# Successive replacements in a minibinder against adenylate kinase

The target is adenylate kinase from the Parcubacteria group.

Target sequence: MIKTFILMGLTGSGKGKQAELLSNKTGFPVISTGGRLREIVKVGDAVGKKVAEIMNSGDLVPSWFVQYIFQQALFGIGENDGVIFEGACRMEPEARLFTEVCEWLDRDFRVLYFKVSNATVAERLRKRQKIEDRQDDDPAVFQSRLKNFHEHTVPAVEYFRSINKVIDIDGEPLPDAVFAELWQKISAL

Starting minibinder: QELTEDMTPREKAELIIEQKGVEVVKKMLKHYEQGYEDQVFGYSYGDLVDEDIIRELYELIAELEQ

Predicted structure:
Amino acid sequence: MIKTFILMGLTGSGKGKQAELLSNKTGFPVISTGGRLREIVKVGDAVGKKVAEIMNSGDLVPSWFVQYIFQQALFGIGENDGVIFEGACRMEPEARLFTEVCEWLDRDFRVLYFKVSNATVAERLRKRQKIEDRQDDDPAVFQSRLKNFHEHTVPAVEYFRSINKVIDIDGEPLPDAVFAELWQKISAL
Amino acid sequence: QELTEDMTPREKAELIIEQKGVEVVKKMLKHYEQGYEDQVFGYSYGDLVDEDIIRELYELIAELEQ
Repeated sequence: MIKTFILMGLTGSGKGKQAELLSNKTGFPVISTGGRLREIVKVGDAVGKKVAEIMNSGDLVPSWFVQYIFQQALFGIGENDGVIFEGACRMEPEARLFTEVCEWLDRDFRVLYFKVSNATVAERLRKRQKIEDRQDDDPAVFQSRLKNFHEHTVPAVEYFRSINKVIDIDGEPLPDAVFAELWQKISAL
Repeated sequence: QELTEDMTPREKAELIIEQKGVEVVKKMLKHYEQGYEDQVFGYSYGDLVDEDIIRELYELIAELEQ
């Protein structure tokens, strides 16, 4: 059985909820960039203080440190242990490095790519706006996020697809139906 | 000061701006637009991003800069 999963998809695709559902079903921990950074900061050692300084300034930690986080997770589990990554491999170079590390470890993995139409994501955001009553910035922010996803993350997904690691999941249905498809597809592996 | 469950998204956004300052929050929002929401907001405020808080941050900054 494949025990290493990377969840990818546009914000609003439901991938976070699916990570939770998969973790509950498998017992596999979810490793996210933000969660790991919070843990590192809480240790309070020299590295943790450095990370806190960067993040408190509103800056991003370096890409190589993000890759270190996921490598550390991979190195810290046994060969029969599972793991779910959220927020990893947002750009093609990160995806290539992740693949190289997994190949070196003889650890197979799959990418769960949650596909939703732009219309569905926009509709999900409109429901929130209707309840909250306003906001011009939401359309511009959504378009900026969509542009960044297509410029940077889609190439990472296509790299993974070129090496036959992608499982496409229809993200349009309600969460339980999305999870039913997801589970059916990974249970055959 | 920590965010609490009984705070509204607006109250949480006000506390975030008070603690970090407008310029830091503007950087965080630029990174959110670039797809780094889990790093920027998940680090400080839980593992899951609350987009209601993010919306309130945009609105508060627009109001403060008027």

All structures and binding changes described here are computed, and none has been checked by measurement.

1. Replacing Q with N at position 34 is predicted to leave the interaction with the target unchanged. Q34 rests against the target's N148, while the shorter amide only grazes N148 and S144, so that packing seems to count for little. The starting design remains the template, the best design so far.

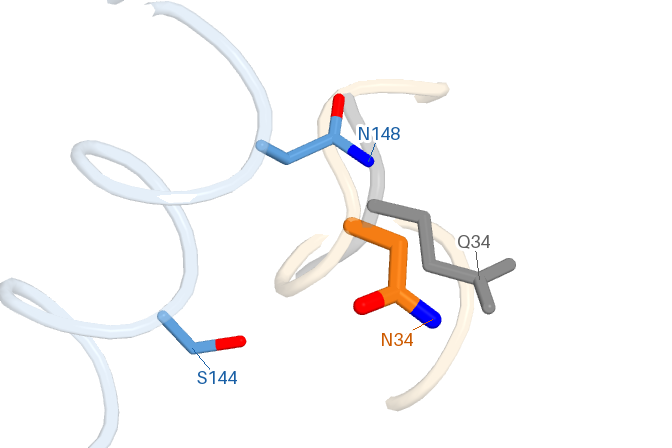
Q to N at position 34 beside target S144 and N148, with the old side chain gray, the new one orange and target residues blue. Dashes in these pictures mark polar contacts in a single prediction; only those that persist from model to model count as bonds in the text.

2. With E to L at position 33, G to L at 35 and E to V at 37, predicted binding worsens sharply. In the template, E33 lies against target V141 and S144, G35 brushes R90, and E37 hydrogen-bonds to T11 and pairs with R145. Hydrophobic side chains may suit this polar patch poorly, but the mutant cannot be placed reliably and no single replacement can be blamed.

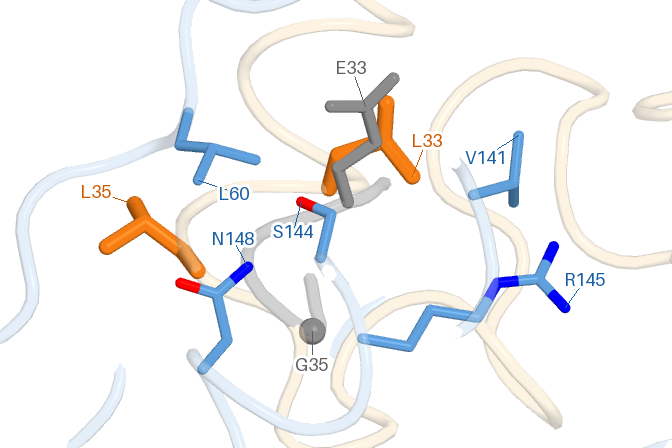
E to L at position 33 and G to L at 35, with target V141, S144, R145 and N148.

3. For G to D at position 35, the computed verdict is neutral. Where the loop glycine hardly reaches the target, aspartate hydrogen-bonds to T11, forms a salt bridge with R145 and bonds to R90 through its backbone. The cost of desolvating the carboxylate may cancel these gains. The template keeps glycine.

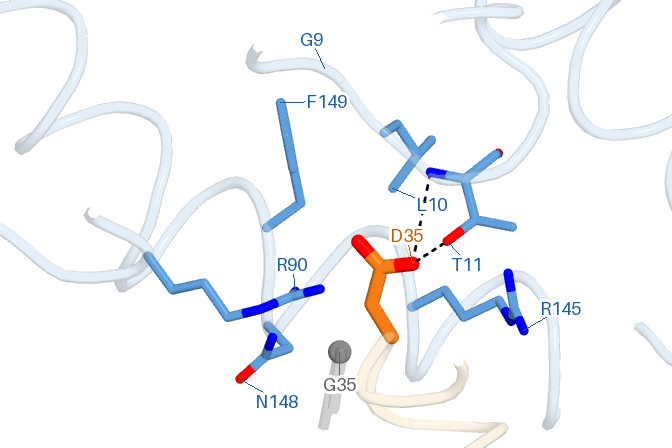
G to D at position 35, with target T11, R90 and R145.

4. The predicted affinity with K to H at position 27, D to S at 38 and Q to L at 39 trails the template's. Binder K27 pairs with target D59 and bonds to the S57 backbone, Q39 bonds to the V61 backbone, and D38 makes only glancing contact. Histidine is shorter than lysine and mostly uncharged, and leucine's side chain cannot hydrogen-bond. Either could matter, though the mutant's pose is too uncertain to tell.

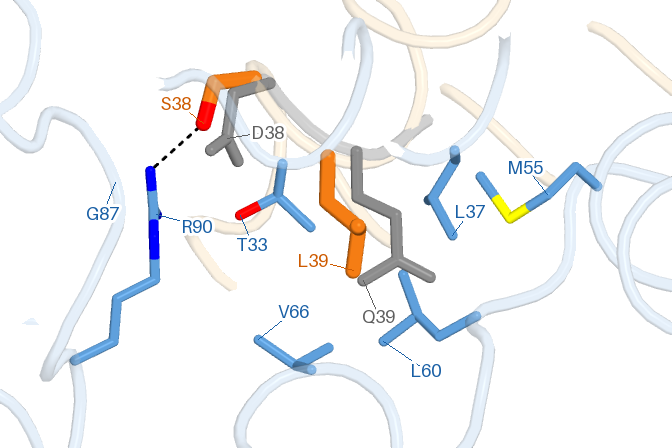
Q to L at position 39 and D to S at 38, with target T33, L37, L60 and R90.

5. K to Q at position 27, Y to P at 36 and Y to F at 43 yield a looser predicted binder. The template's Y36 leans on target L60 and R90, and its Y43 on G34, R38 and M55. Proline removes an aromatic ring and may strain helix 3, while glutamine forfeits the charge facing target D59. No dependable pose emerges to separate these effects.

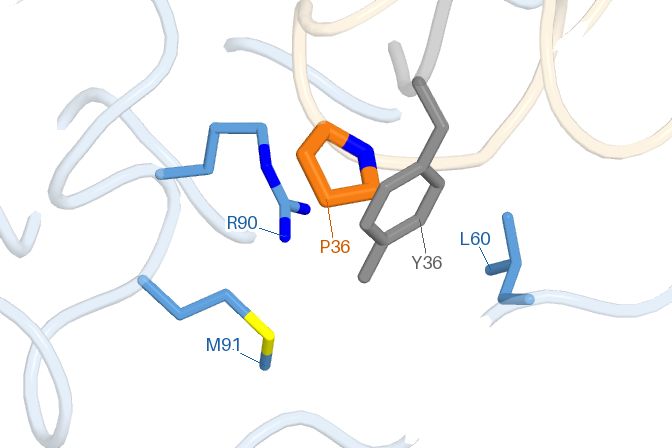
Y to P at position 36, laid onto the template's pose, with target L60, R90 and M91.

6. Following D to L at position 38, the target is expected to be bound less well. The binder's D38 sits at the edge of contact with target T33, G34, E86 and G87, which hardly explains the loss, and the mutant's placement is unreliable. Perhaps the carboxylate matters in this polar spot, since the mutant carrying serine here also falls back.

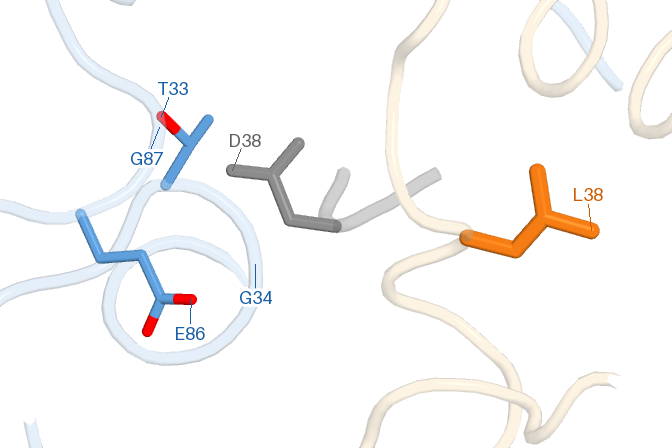
D to L at position 38, laid onto the template's pose, with target T33, G34, E86 and G87.

7. Together, K to G at position 27, V to A at 40 and Y to S at 43 greatly weaken the predicted interaction. Binder V40 only skims target L60, so the likelier costs are the lysine's salt bridge and the tyrosine's broad packing surface. Without a trustworthy pose, that remains an inference.

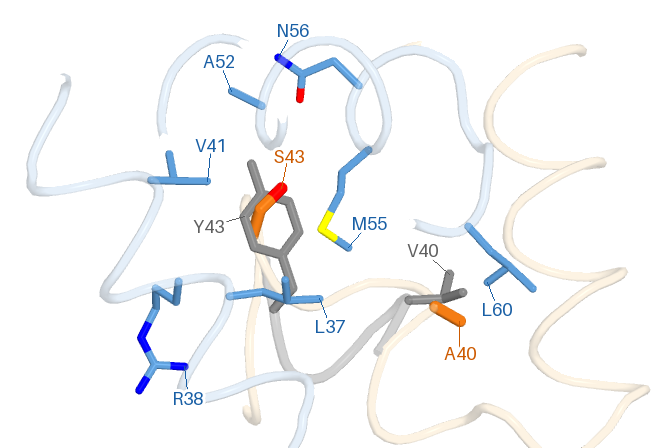
Y to S at position 43 and V to A at 40, laid onto the template's pose, with target R38, M55 and L60.

8. With Y to D at position 32 and D to Q at 47, predicted binding holds. Y32 lies on target V141 and R145, whereas D32 pairs with R128, and position 47 stays out of contact. The binder shifts, bringing I54 and Y58 onto R128 but breaking the salt bridge from E37 to R145. This looks like an even trade, and the template stands.

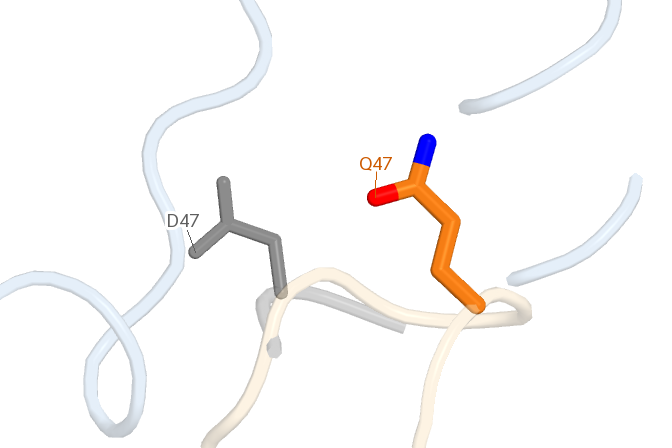
D to Q at position 47, with the old binder laid onto the new pose and no target residue near enough to draw.

9. E to T at position 59 is computed to be inconsequential. The binder's glutamate forms a salt bridge with target R134, while threonine merely brushes Q135. That ion pair evidently adds little, and the template is unchanged.

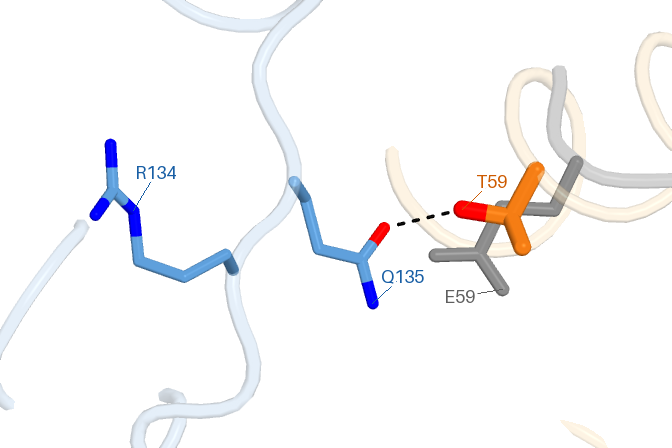
E to T at position 59, with target R134 and Q135.

10. The predicted affinity with E to K at position 18, E to D at 37 and E to L at 51 exceeds the template's. Position 18 stays clear of the target, and D37 keeps the salt bridge to R145 without the bond to T11. Position 51 moves from R128 onto L125, a natural partner for leucine, and binder D38 gains a bond to the target's G34 backbone. The credit cannot be divided, and all three replacements enter the template.

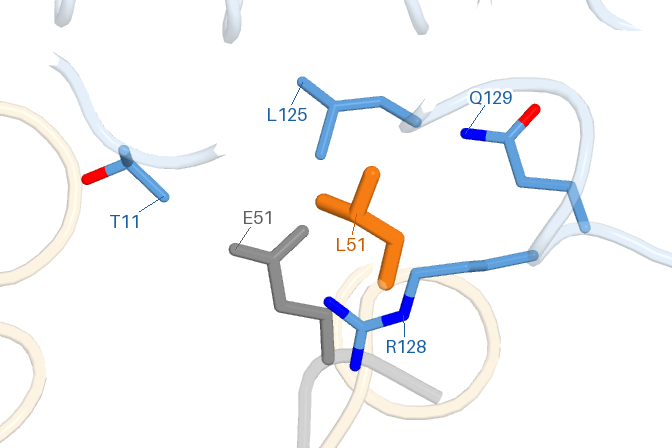
E to L at position 51, with target L125, R128 and Q129.

11. R to F at position 55 yields a tighter predicted binder. The arginine in helix 4 crowds the target's R134, positive against positive, whereas phenylalanine settles on Q129 and V141. Binder D50 also picks up a salt bridge with R128. Exchanging repulsion for nonpolar packing probably explains the gain, and F55 is carried forward.

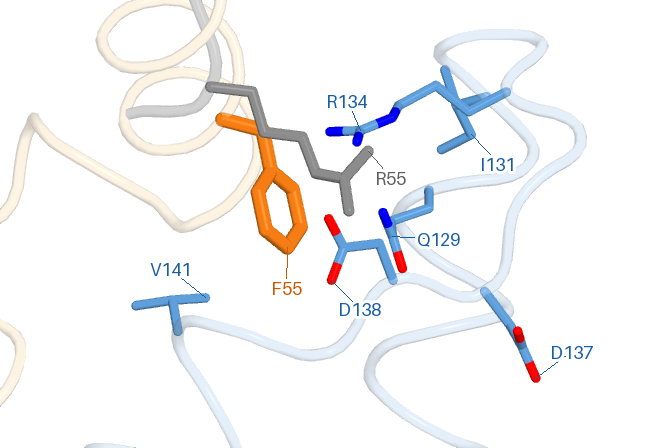
R to F at position 55, with target Q129, R134 and V141.

12. Following S to H at position 44, the target is expected to be bound better. Serine makes no lasting contact, but histidine hydrogen-bonds to the backbone of target M55. Its longer reach seems to outweigh lost contacts at binder Q34 and D38. H44 joins the template.

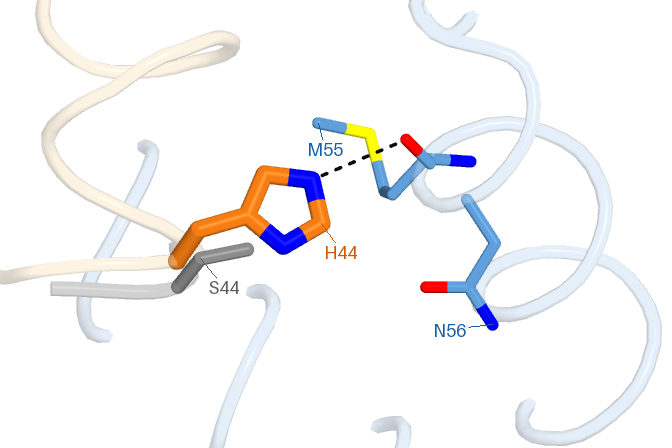
S to H at position 44, with target M55 and N56.

13. F to Y at position 55 leaves the predicted interaction much as it is. Tyrosine keeps the packing on target Q129 and V141 and adds a hydrogen bond to Q129. The ring apparently does the work, and the template retains phenylalanine.

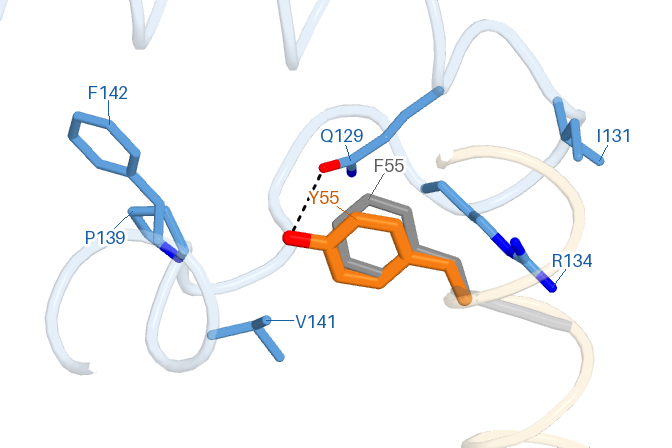
F to Y at position 55, with target Q129, P139 and V141.

14. With Y to R at position 58, predicted binding worsens. Both side chains lie against target V141, so the contacts alone do not explain it. A flat ring probably covers valine better than a flexible, charged chain does. Tyrosine stays.

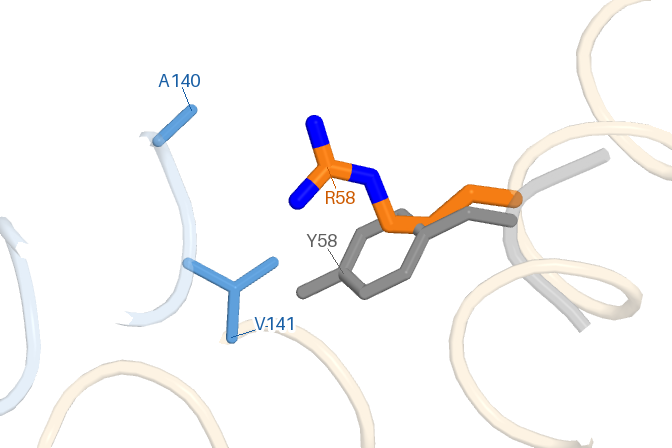
Y to R at position 58, with target A140 and V141.

15. For I to V at position 54 combined with Y to R at 58, the computed verdict is strongly detrimental. Position 54 has no steady target contact, and R58 now pairs with target D138. But the binder shifts, and its D38 loses the bonds to the target's T33 and G34 backbone, while Y43 loses its bond to R38. The new contacts apparently cannot compensate.

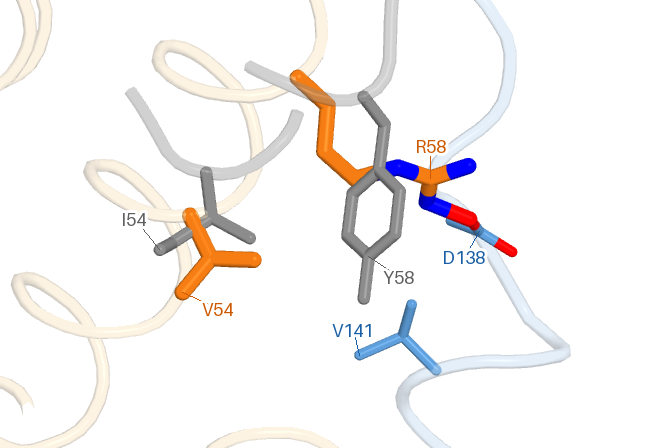
Y to R at position 58 and I to V at 54, with target D138 and V141.

16. The predicted affinity with I to V at position 54 alone roughly equals the template's. Neither side chain engages the target, and isoleucine is kept. The previous mutant's larger loss therefore seems to need R58, perhaps aggravated by the smaller residue a helical turn away.

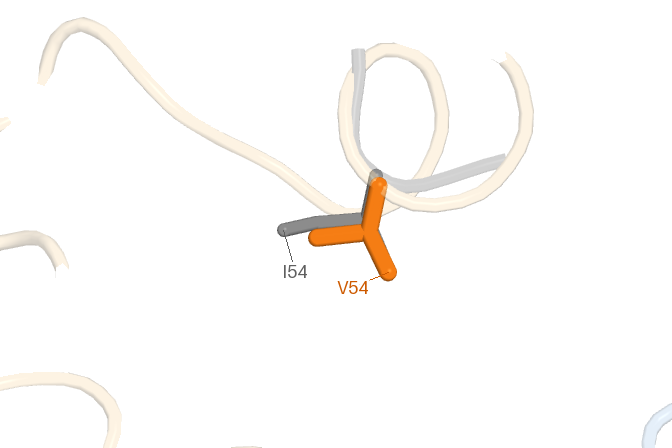
I to V at position 54, with no target residue near enough to draw.

17. H to N at position 44 with L to E at 51 yields a looser predicted binder. Asparagine loses the bond to the target's M55 backbone, while glutamate still touches L125 and adds a salt bridge with R128. The loss fits the earlier benefit of histidine, though a charge beside L125 may also cost something. The template keeps H44 and L51.

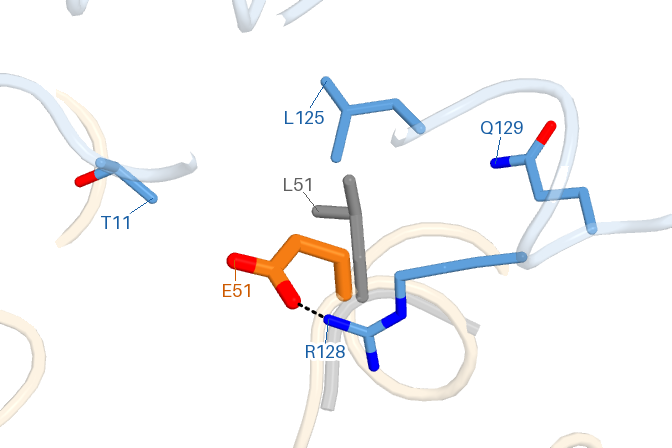
L to E at position 51, with target L125, R128 and Q129.

18. Following K to H at position 20 and E to Q at 59, the target is expected to be bound better. Binder K20 only grazes target N56, neither new residue makes steady contact, and the salt bridge from binder D50 to R128 disappears. The contacts do not account for the gain. Both replacements are kept.

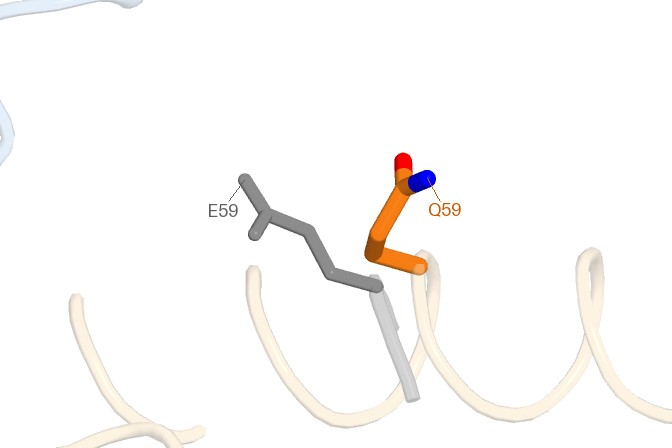
E to Q at position 59, with no target residue near enough to draw.

This mutant is the best design overall, predicted to bind far better than the start, with a confidently modelled interface. It carries K18, H20, D37, H44, L51, F55 and Q59.

Final sequence: QELTEDMTPREKAELIIKQHGVEVVKKMLKHYEQGYDDQVFGYHYGDLVDLDIIFELYQLIAELEQ

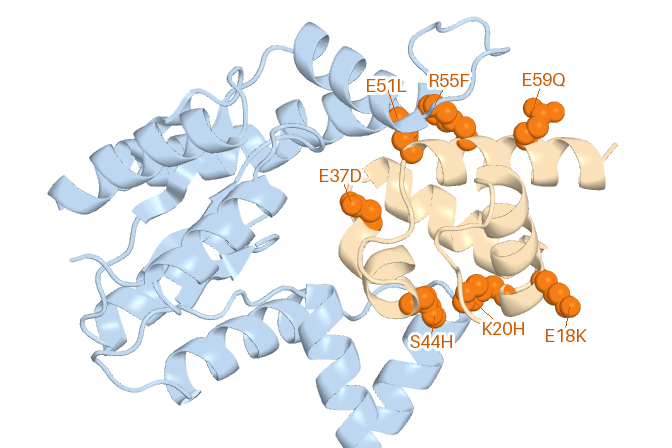
The final complex, with the target pale blue, the binder pale orange and side chains that differ from the start as orange spheres.

The predictions favor nonpolar packing from binder helix 4: aromatic rings at 55 and 58 over target V141 and, less certainly, leucine at 51 against L125. In helix 3 they favor histidine at 44 reaching the target's M55 backbone, an acid at 37 facing R145, and aspartate at 38 bonding to the T33 and G34 backbone.

Binder K27, Y36, Q39 and Y43 supply a salt bridge, backbone recognition and packing across the target's surface from R38 to L60. They look worth keeping, although each is tested only alongside other replacements. The predictions disfavor arginine at 55 or 58, leucine at 38, and stripping the polar character from the stretch between 33 and 37. Extra salt bridges and hydrogen bonds, on their own, are a poor guide to predicted affinity for this target.